Interviewer: The target is an ArsR family transcriptional regulator from Desulfovibrionales: MKTKPLKTRIVEVFKNGELLNARAIHEIVMYDYPSENYCCIKTIEDHLKSLKAVGILNEEGSYIDDDGKLVSTYRISEYGLDKLHKAS

The starting binder is an antibody Fv: VH: QVQLVQSGAEVKKPGASVKVSCKASGYSLDGLSIHWVRQAPGQGLEWMGYIKMLVDVIKYAQNFQDRVTMTRDTSISTAYMELSRLRSDDTAVYYCARRDPLRNINGMDYWGQGTTVTVSS VL: DIVMSQSPSSLSASVGDRVTITCKSSQSLYDSSYGKNRLAWYQQKPGKSPKLLIYWASRLHSGVPDRFSGSGSGTDFTLTISSLQPEDFATYYCQQSISLITFGQGTKLEIK

Predicted structure:
């Protein structure tokens, strides 16, 4: 199976309305995208912020992890679900 | 709290299939993966693959890829592992395990009780 | 295809001893996204399911006694028990998760 662009795959990961953060997404996709320069936590965070900015994802929480880093948690919006439905 | 409860022991003949279940409770299915690990008598742990409960992701270990099928039924929070064309060296205890989907824990923090599968003629 | 090699395969030690178990991987386990190594340690007692001890090479899992510690980076990792107790009789496994999952072959610890 041909690997989709990472950003497209990230939107699909949310299709069932899951509440996810960048680390959970990384664990879901990392074995399909073995290049760590392409599929790293920083790139996934940037994609999540971009998807939020265009209204595909909603940020629904955040917490400070054991390393003192802010971790944002997201869910797909109704607009995002509509975009997924039309694209499939 | 979090529990993984597996189906009971099985005795099978060579050439048959076995399907082991693993019911998850006490946590949301968001991001959850269920790993399957087996252990033959006197041997070490052997990873077989994993399935994500809510996402289309299944990964199989290469040496099981043509004989293992992992499925799930999200309505009852249950994962399944089916191993076909059984041989006597498939005799083992089969475990399901999970890792925390949203925390930064990189390890399998909960394990099922194990399911003994015996393959003998 | 990451091979995980543990040494020794077995050992005997007395209560109170300091015990060291090593694990070597055929490739680096370093994950630059997290600045940490994708290495875990498990304890398994006879007839029981494995129990997570250490994750991210050196982080102690909740409820694990602090006599257990993990160290190392890259390809070389160590599990240490600072003062061996009778309940530590078990088999210990390392596990990598940088490229799918591979376990080491195990180290059986016997208490004299």
């Amino acid at each position: 199976m041909k690997t989709k662009p990472l950003k497209t795959r990230i939107v699909e990961v949310f299709k069932n309305g899951e509440l996810l953060n960048a680390r959970a997404i990384h664990e879901i996709v990392m074995y399909d995208y073995p290049s760590e320069n392409y599929c790293c936590i920083k790139t996934i965070e940037d994609h999540l912020k971009s998807l939020k900015a265009v209204g595909i994802l909603n940020e629904e929480g955040s917490y400070i992890d054991d390393d003192g880093k802010l971790v944002s948690t997201y869910r797909i919006s109704e607009y995002g679900l509509d975009k997924l439905h039309k694209a499939s | 709290q979090v529990q993984l409860v597996q189906s009971g022991a099985e005795v099978k003949k060579p050439g048959a299939s076995v399907k082991v279940s693993c019911k998850a409770s006490g946590y949301s299915l968001d991001g959850l993966s269920i790993h399957w690990v087996r252990q033959a008598p006197g041997q070490g742990l052997e990873w077989m693959g994993y399935i994500k409960m809510l996402v289309d992701v299944i990964k199989y270990a290469q040496n099981f890829q043509d004989r293992v099928t992992m499925t799930r039924d999200t309505s009852i929070s249950t994962a399944y592992m089916e191993l076909s064309r059984l041989r006597s060296d498939d005799t083992a205890v089969y475990y399901c395990a999970r890792r925390d989907p949203l925390r930064n824990i990189n390890g399998m923090d909960y394990w099922g009780q194990g399911t003994t599968v015996t393959v003998s003629s | 295809d990451i091979v995980m090699s543990q040494s020794p395969s077995s050992l005997s030690a007395s209560v109170g001893d300091r015990v060291t178990i090593t694990c070597k991987s055929s490739q680096s386990l370093y994950d630059s996204s997290y600045g940490k190594n994708r290495l875990a340690w498990y304890q398994q007692k006879p007839g029981k399911s494995p129990k997570l001890l250490i994750y991210w090479a050196s982080r102690l899992h909740s409820g694990v006694p602090d006599r257990f510690s993990g160290s190392g980076s890259g390809t070389d990792f160590t599990l240490t028990i600072s003062s061996l107790q009778p309940e530590d009789f078990a088999t210990y496994y390392c596990q990598q998760s940088i490229s799918l999952i591979t376990f080491g072959q195990g180290t059986k610890l016997e208490i004299k």

Where do they meet?

Designer: Every structure and outcome here is computed, with no experiment behind it. Numbering is sequential along each chain; binder residues are marked heavy or light, and the rest are the target's. Heavy CDR2 lies against Lys15, Asn16, Glu18 and Ile28, while heavy CDR3 reaches Leu20, Asn21 and Glu27. The light chain meets Arg23, Tyr31, Ile41 and Asp67.

Interviewer: Light Tyr34 rests against Arg23, His26 and Ile41, hydrogen bonding to His26. Does light Tyr34 to Ser reduce predicted affinity?

Designer: No, it leaves it about the same, so the parent, our best design so far, stays. Serine only grazes Ile41, which suggests the ring's contacts are dispensable.

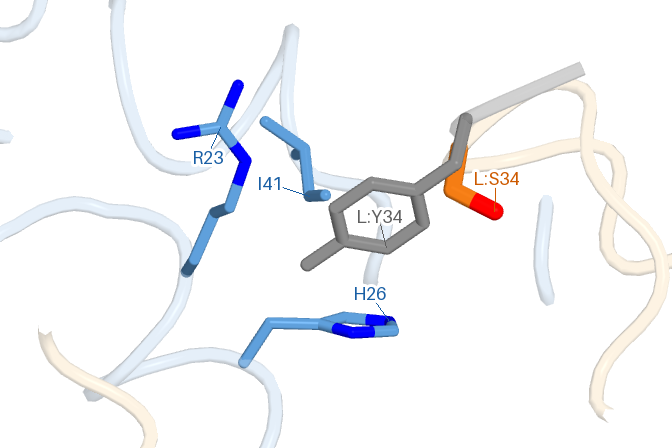
Light Tyr34 to Ser, with the old side chain gray, the new one orange, and target Arg23, His26 and Ile41 blue. Here and below, any dashes link polar atoms that lie close in one sampled model; the text goes by what most predictions agree on, which may be fewer bonds.

Interviewer: Heavy Leu54 contacts Glu18 and makes a backbone hydrogen bond to Asn16; light Ser99 brushes Tyr31. Do heavy Leu54 to Glu and light Ser99 to His weaken or strengthen the modelled grip?

Designer: They weaken it. The mutant cannot be placed reliably, so its contacts are unknown. The new carboxylate might repel Glu18, but either mutation could be responsible.

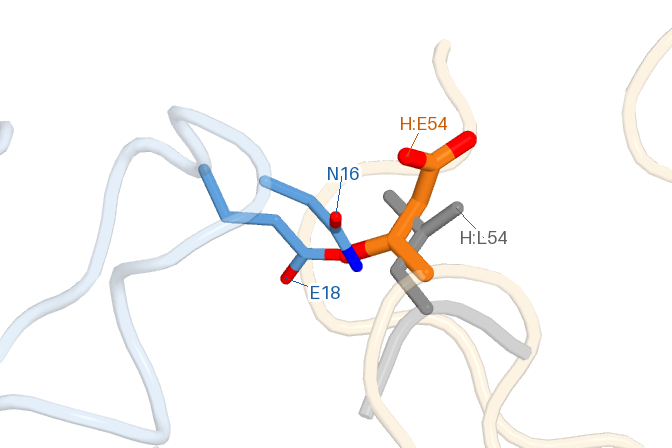
Heavy Leu54 to Glu, with target Asn16 and Glu18.

Interviewer: Heavy Lys52 lies against Ile28. Does the heavy Lys52 to His mutant outperform the parent in predicted binding?

Designer: Yes, by a wide margin, and it becomes the parent. Histidine also lies against Ile28, so the contacts alone don't explain the gain. A mostly neutral ring probably costs less to bury beside a hydrophobic side chain than charged lysine does.

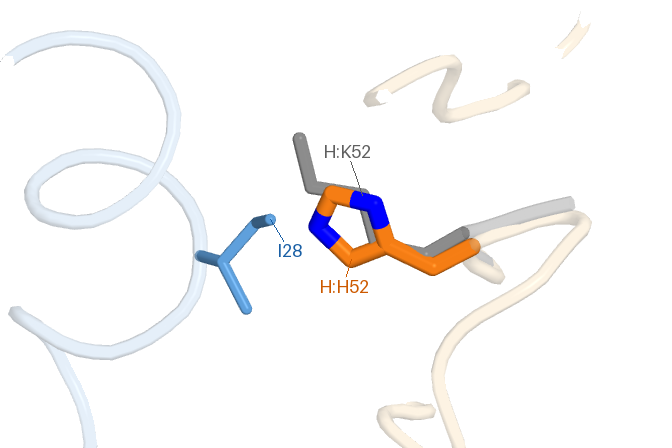
Heavy Lys52 to His, with target Ile28.

Interviewer: Heavy Leu29 grazes Glu18, and heavy Pro101 grazes Asn21 and Ala24. Do heavy Leu29 to His and heavy Pro101 to Gln reduce computed affinity?

Designer: Yes, they reduce it. The glutamine settles against Ala24 and Glu27, but the histidine finds no lasting contact, and heavy Arg103 loses its salt bridge to Asp66. The old residues may help hold their loops in shape.

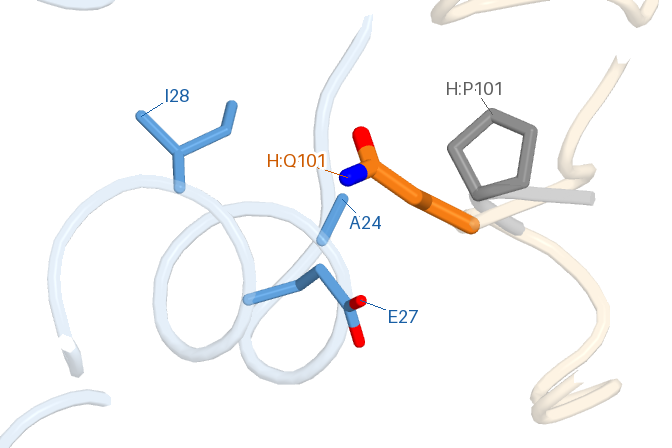
Heavy Pro101 to Gln, with target Ala24, Glu27 and Ile28.

Interviewer: Heavy Leu54 still meets Asn16 and Glu18, while light Ile98 skims Met30 and Tyr31. Do heavy Leu54 to Gly and light Ile98 to Arg loosen or tighten the predicted grip?

Designer: Neither, it is essentially unchanged, and the parent stays. Glycine keeps the backbone bond to Asn16 but gives up Glu18. Arginine forms a salt bridge with Glu36, while heavy Arg103 loses its bridge to Asp66. Gains and losses may cancel.

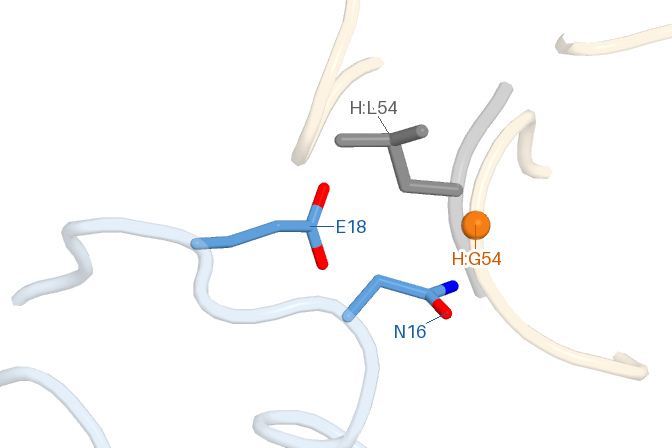
Heavy Leu54 to Gly, with target Asn16 and Glu18.

Interviewer: Heavy Arg99 forms a salt bridge with Glu27. Is a mutant combining heavy Arg99 to Gln with that same heavy Leu54 to Gly expected to outperform the parent?

Designer: Yes, and both mutations carry forward. Glutamine hydrogen bonds to Glu27, glycine holds Asn16, and heavy Val55 gains packing against Glu18 and Leu20. Glycine may let the loop settle closer, and a neutral partner may suffice for Glu27, which also pairs with light Arg38. Neither mutation can take sole credit.

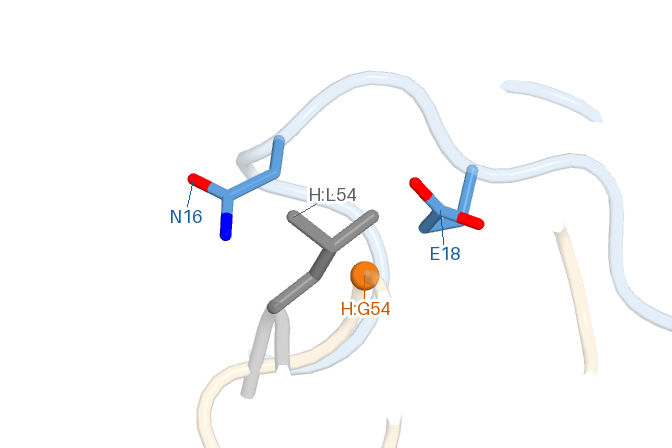
Heavy Leu54 to Gly, beside target Asn16 and Glu18.

Interviewer: Heavy Tyr50 brushes Glu27, Ile28 and Tyr31. Heavy Leu102 sits on Leu20 and Ala24, with backbone bonds to Asn21 and Tyr63. Do heavy Tyr50 to Phe and heavy Leu102 to Tyr lower predicted affinity?

Designer: Yes, they lower it. Phenylalanine leans on Tyr31. The new tyrosine reaches Thr73 but gives up Ala24 and the backbone bond to Tyr63. Leucine may simply fit better, though the lost hydroxyl at heavy position 50 could matter too.

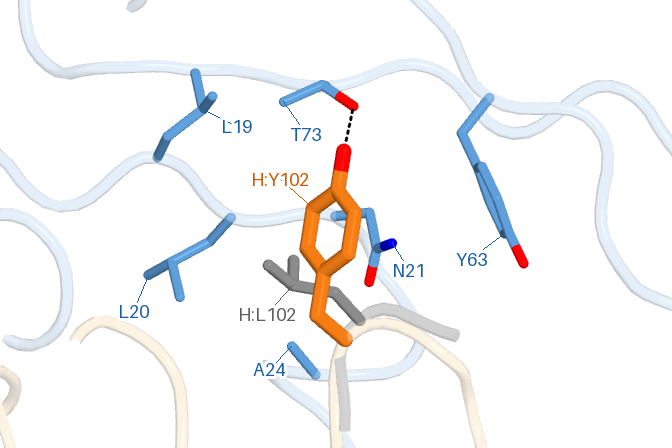
Heavy Leu102 to Tyr, with target Leu19, Leu20, Asn21, Ala24, Tyr63 and Thr73.

Interviewer: Heavy Gly54 offers just its backbone bond to Asn16. Does heavy Gly54 to Lys, with heavy Leu102 to Trp at that Leu20 and Ala24 patch, weaken or strengthen the computed grip?

Designer: The pair weakens it. Lysine adds contact with Glu18. Tryptophan spreads to Leu19 and Thr73 but loses Ala24 and the backbone bond to Asn21. Both aromatic replacements cost a backbone bond, hinting that bulk displaces the loop, although neither comes alone.

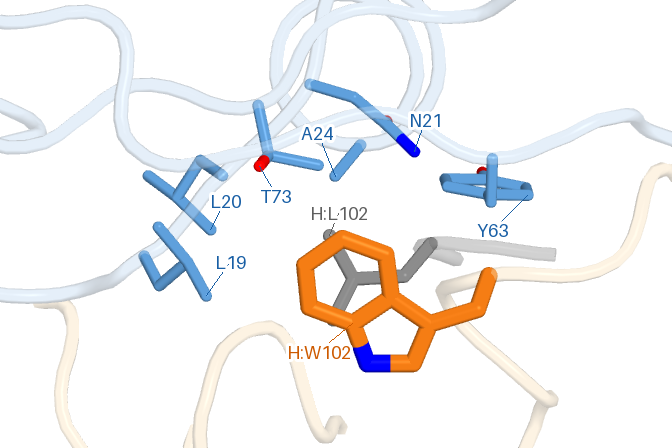
Heavy Leu102 to Trp, with target Leu19, Leu20, Asn21, Ala24, Tyr63 and Thr73.

Interviewer: Light Tyr30 hardly reaches Glu36, and light Ile98 skims Met30, Tyr31 and Glu36. Does the mutant with light Tyr30 to Ile and light Ile98 to Arg beat the parent in predicted binding?

Designer: Yes, and it becomes the parent. Isoleucine stays peripheral, arginine forms a salt bridge with Glu36, and light Ser32 gains a backbone bond to that glutamate. Engaging Glu36 plausibly helps, but the earlier pair containing this arginine brings no gain, so its context or the isoleucine may matter.

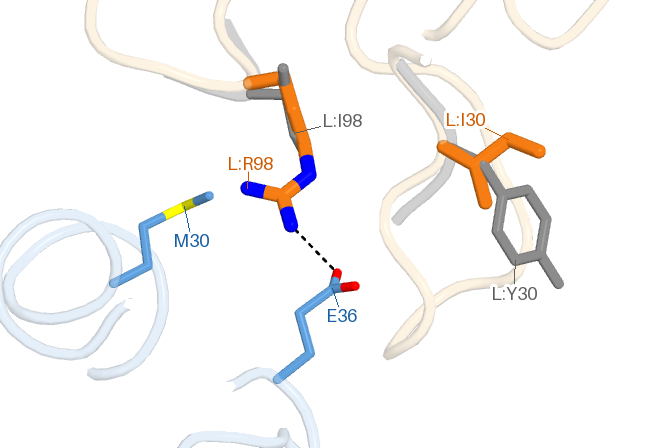
Light Ile98 to Arg and light Tyr30 to Ile, with target Met30 and Glu36.

Interviewer: Heavy Tyr50 now grazes Glu27 and Ile28, and heavy Gln99 hydrogen bonds to Glu27. Do heavy Tyr50 to Arg and heavy Gln99 to Leu reduce modelled affinity?

Designer: Yes, sharply. Arginine bonds to the backbone of Glu27 and Ile28, but leucine cannot replace glutamine's hydrogen bond, and heavy Val55 loses its packing with Glu18, Leu20 and Ile28. A lost polar partner and a shifted heavy CDR2 could both contribute.

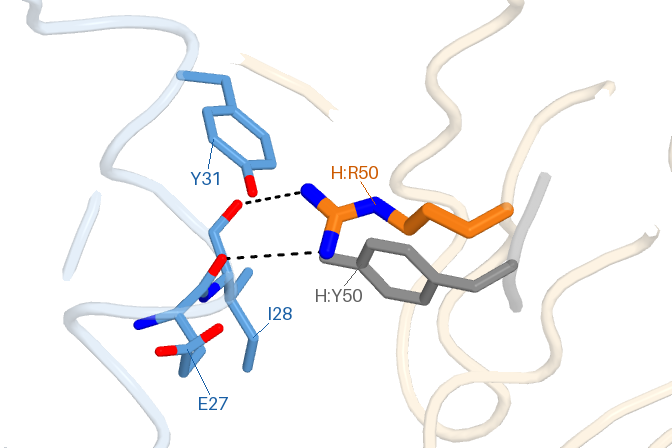
Heavy Tyr50 to Arg, with target Glu27, Ile28 and Tyr31.

Interviewer: Heavy Gly31 brushes Glu18, and heavy Gly54 bonds to Asn16. Do heavy Gly31 to Met and heavy Gly54 to Pro weaken or strengthen the predicted grip?

Designer: They weaken it greatly. Methionine contacts Glu18, and proline keeps Asn16 while adding Ile28, yet heavy Val55 loses the same three contacts. Replacing two flexible glycines may force the loops into less suitable shapes.

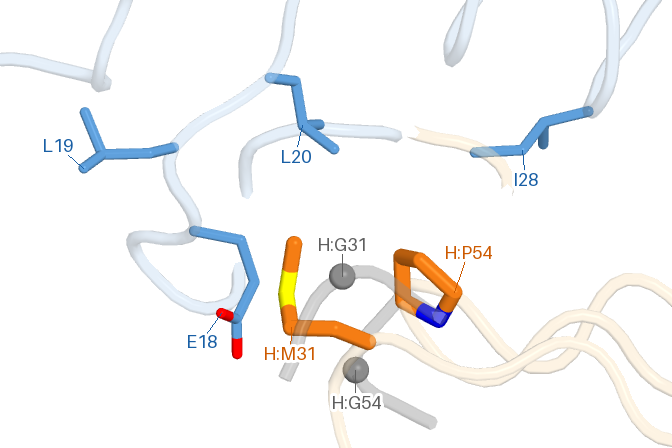
Heavy Gly54 to Pro and heavy Gly31 to Met, with target Glu18, Leu19, Leu20 and Ile28.

Interviewer: Heavy Pro101 now rests on Ala24 and Glu27, and light Arg98 pairs with Glu36. Is the mutant with heavy Pro101 to Leu and light Arg98 to Leu predicted to outperform the parent?

Designer: No, it underperforms. Heavy Leu101 adds Ile28, but light Leu98 only skims Met30 and Tyr31, and heavy Val55 and heavy Leu102 both lose some packing. The missing salt bridge and the loss of proline's rigidity are both plausible causes.

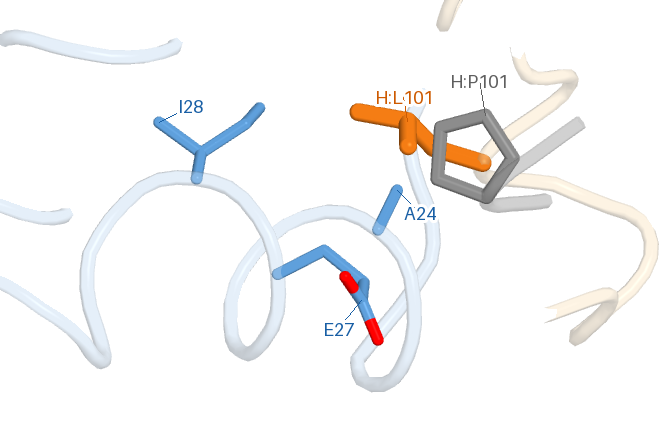
Heavy Pro101 to Leu, with target Ala24, Glu27 and Ile28.

Interviewer: Light Lys36 forms a salt bridge with Asp67, and light Arg59 with both Asp66 and Asp67. Do light Lys36 to Arg and light Arg59 to Tyr reduce expected affinity?

Designer: No, they leave it about as is, and the parent stays. The new arginine keeps a bridge to Asp67, which tyrosine scarcely reaches. One positive partner may be enough for this acidic loop.

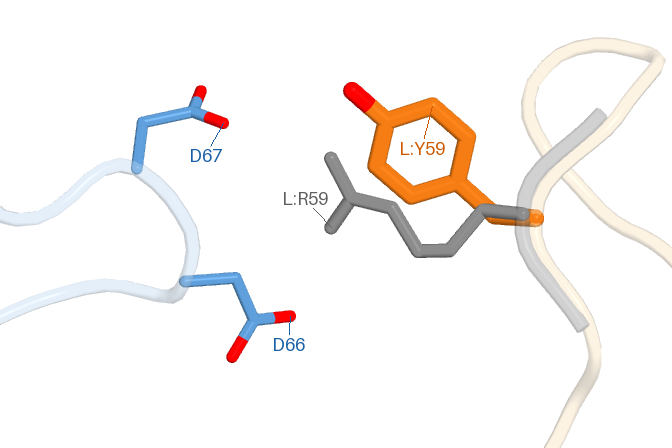
Light Arg59 to Tyr, with target Asp66 and Asp67.

Interviewer: Light Ser32 hydrogen bonds to Glu36 through both backbone and side chain. Does light Ser32 to Arg weaken or strengthen the modelled grip?

Designer: Neither, so it isn't kept. Arginine retains the backbone bond and adds packing and a salt bridge with Glu36. Since light Arg98 already pairs with that glutamate, another charge probably adds little.

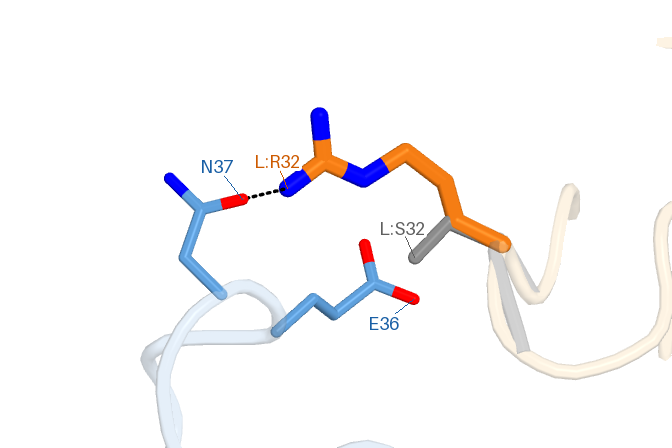
Light Ser32 to Arg, with target Glu36 and Asn37.

Interviewer: Heavy His52 lies against Ile28, and light Ser97 makes a backbone bond to Tyr31. Does the mutant with heavy His52 to Leu and light Ser97 to Leu outperform the parent in computed binding?

Designer: No, it falls far short. Both contacts survive, but heavy Val55 again loses Glu18, Leu20 and Ile28. Histidine's shape or polarity may matter beyond its lack of charge, or the bulkier light Leu97 may shift the interface.

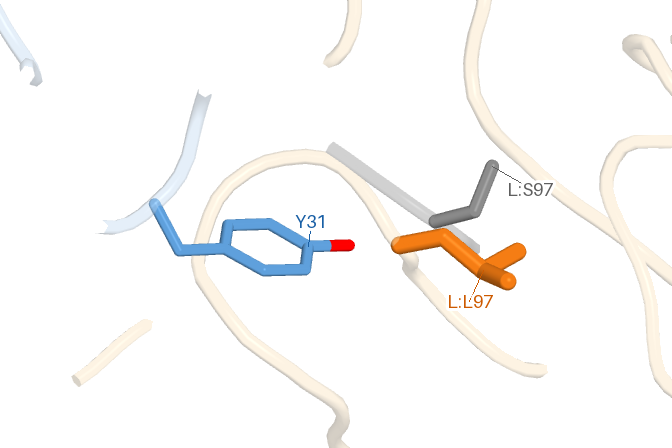
Light Ser97 to Leu, with target Tyr31.

Interviewer: Which design comes out best overall?

Designer: The one carrying heavy Lys52 to His, heavy Leu54 to Gly, heavy Arg99 to Gln, light Tyr30 to Ile and light Ile98 to Arg. It is predicted to bind far better than the start, with a confidently modelled interface. Its sequence is: VH: QVQLVQSGAEVKKPGASVKVSCKASGYSLDGLSIHWVRQAPGQGLEWMGYIHMGVDVIKYAQNFQDRVTMTRDTSISTAYMELSRLRSDDTAVYYCARQDPLRNINGMDYWGQGTTVTVSS VL: DIVMSQSPSSLSASVGDRVTITCKSSQSLIDSSYGKNRLAWYQQKPGKSPKLLIYWASRLHSGVPDRFSGSGSGTDFTLTISSLQPEDFATYYCQQSRSLITFGQGTKLEIK

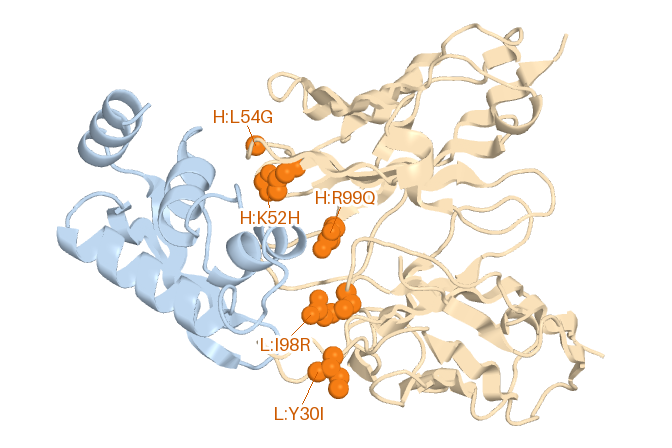
The final complex, with the target pale blue, the binder pale orange, and side chains that differ from the start as orange spheres.

Interviewer: What does this target want from a binder?

Designer: The predictions favor histidine at heavy 52 against Ile28, the only gain traced to a single mutation. They also favor heavy Val55 nestled against Glu18, Leu20 and Ile28, packing that disappears in all three of the steepest declines. From paired mutations, and so less certainly, they favor glycine at heavy 54, a neutral hydrogen bond donor for Glu27 at heavy 99, proline at heavy 101, leucine at heavy 102, and arginine at light 98 facing Glu36, alongside isoleucine at light 30.

They are largely indifferent to the ring at light 34 and to a second positive partner for Glu36 or Asp67. They disfavor combinations that put aromatics at heavy 102, glutamate, lysine or proline at heavy 54, or leucine at heavy 52 or 99. New contacts tend not to pay when they come at the cost of existing backbone bonds or the packing of heavy Val55.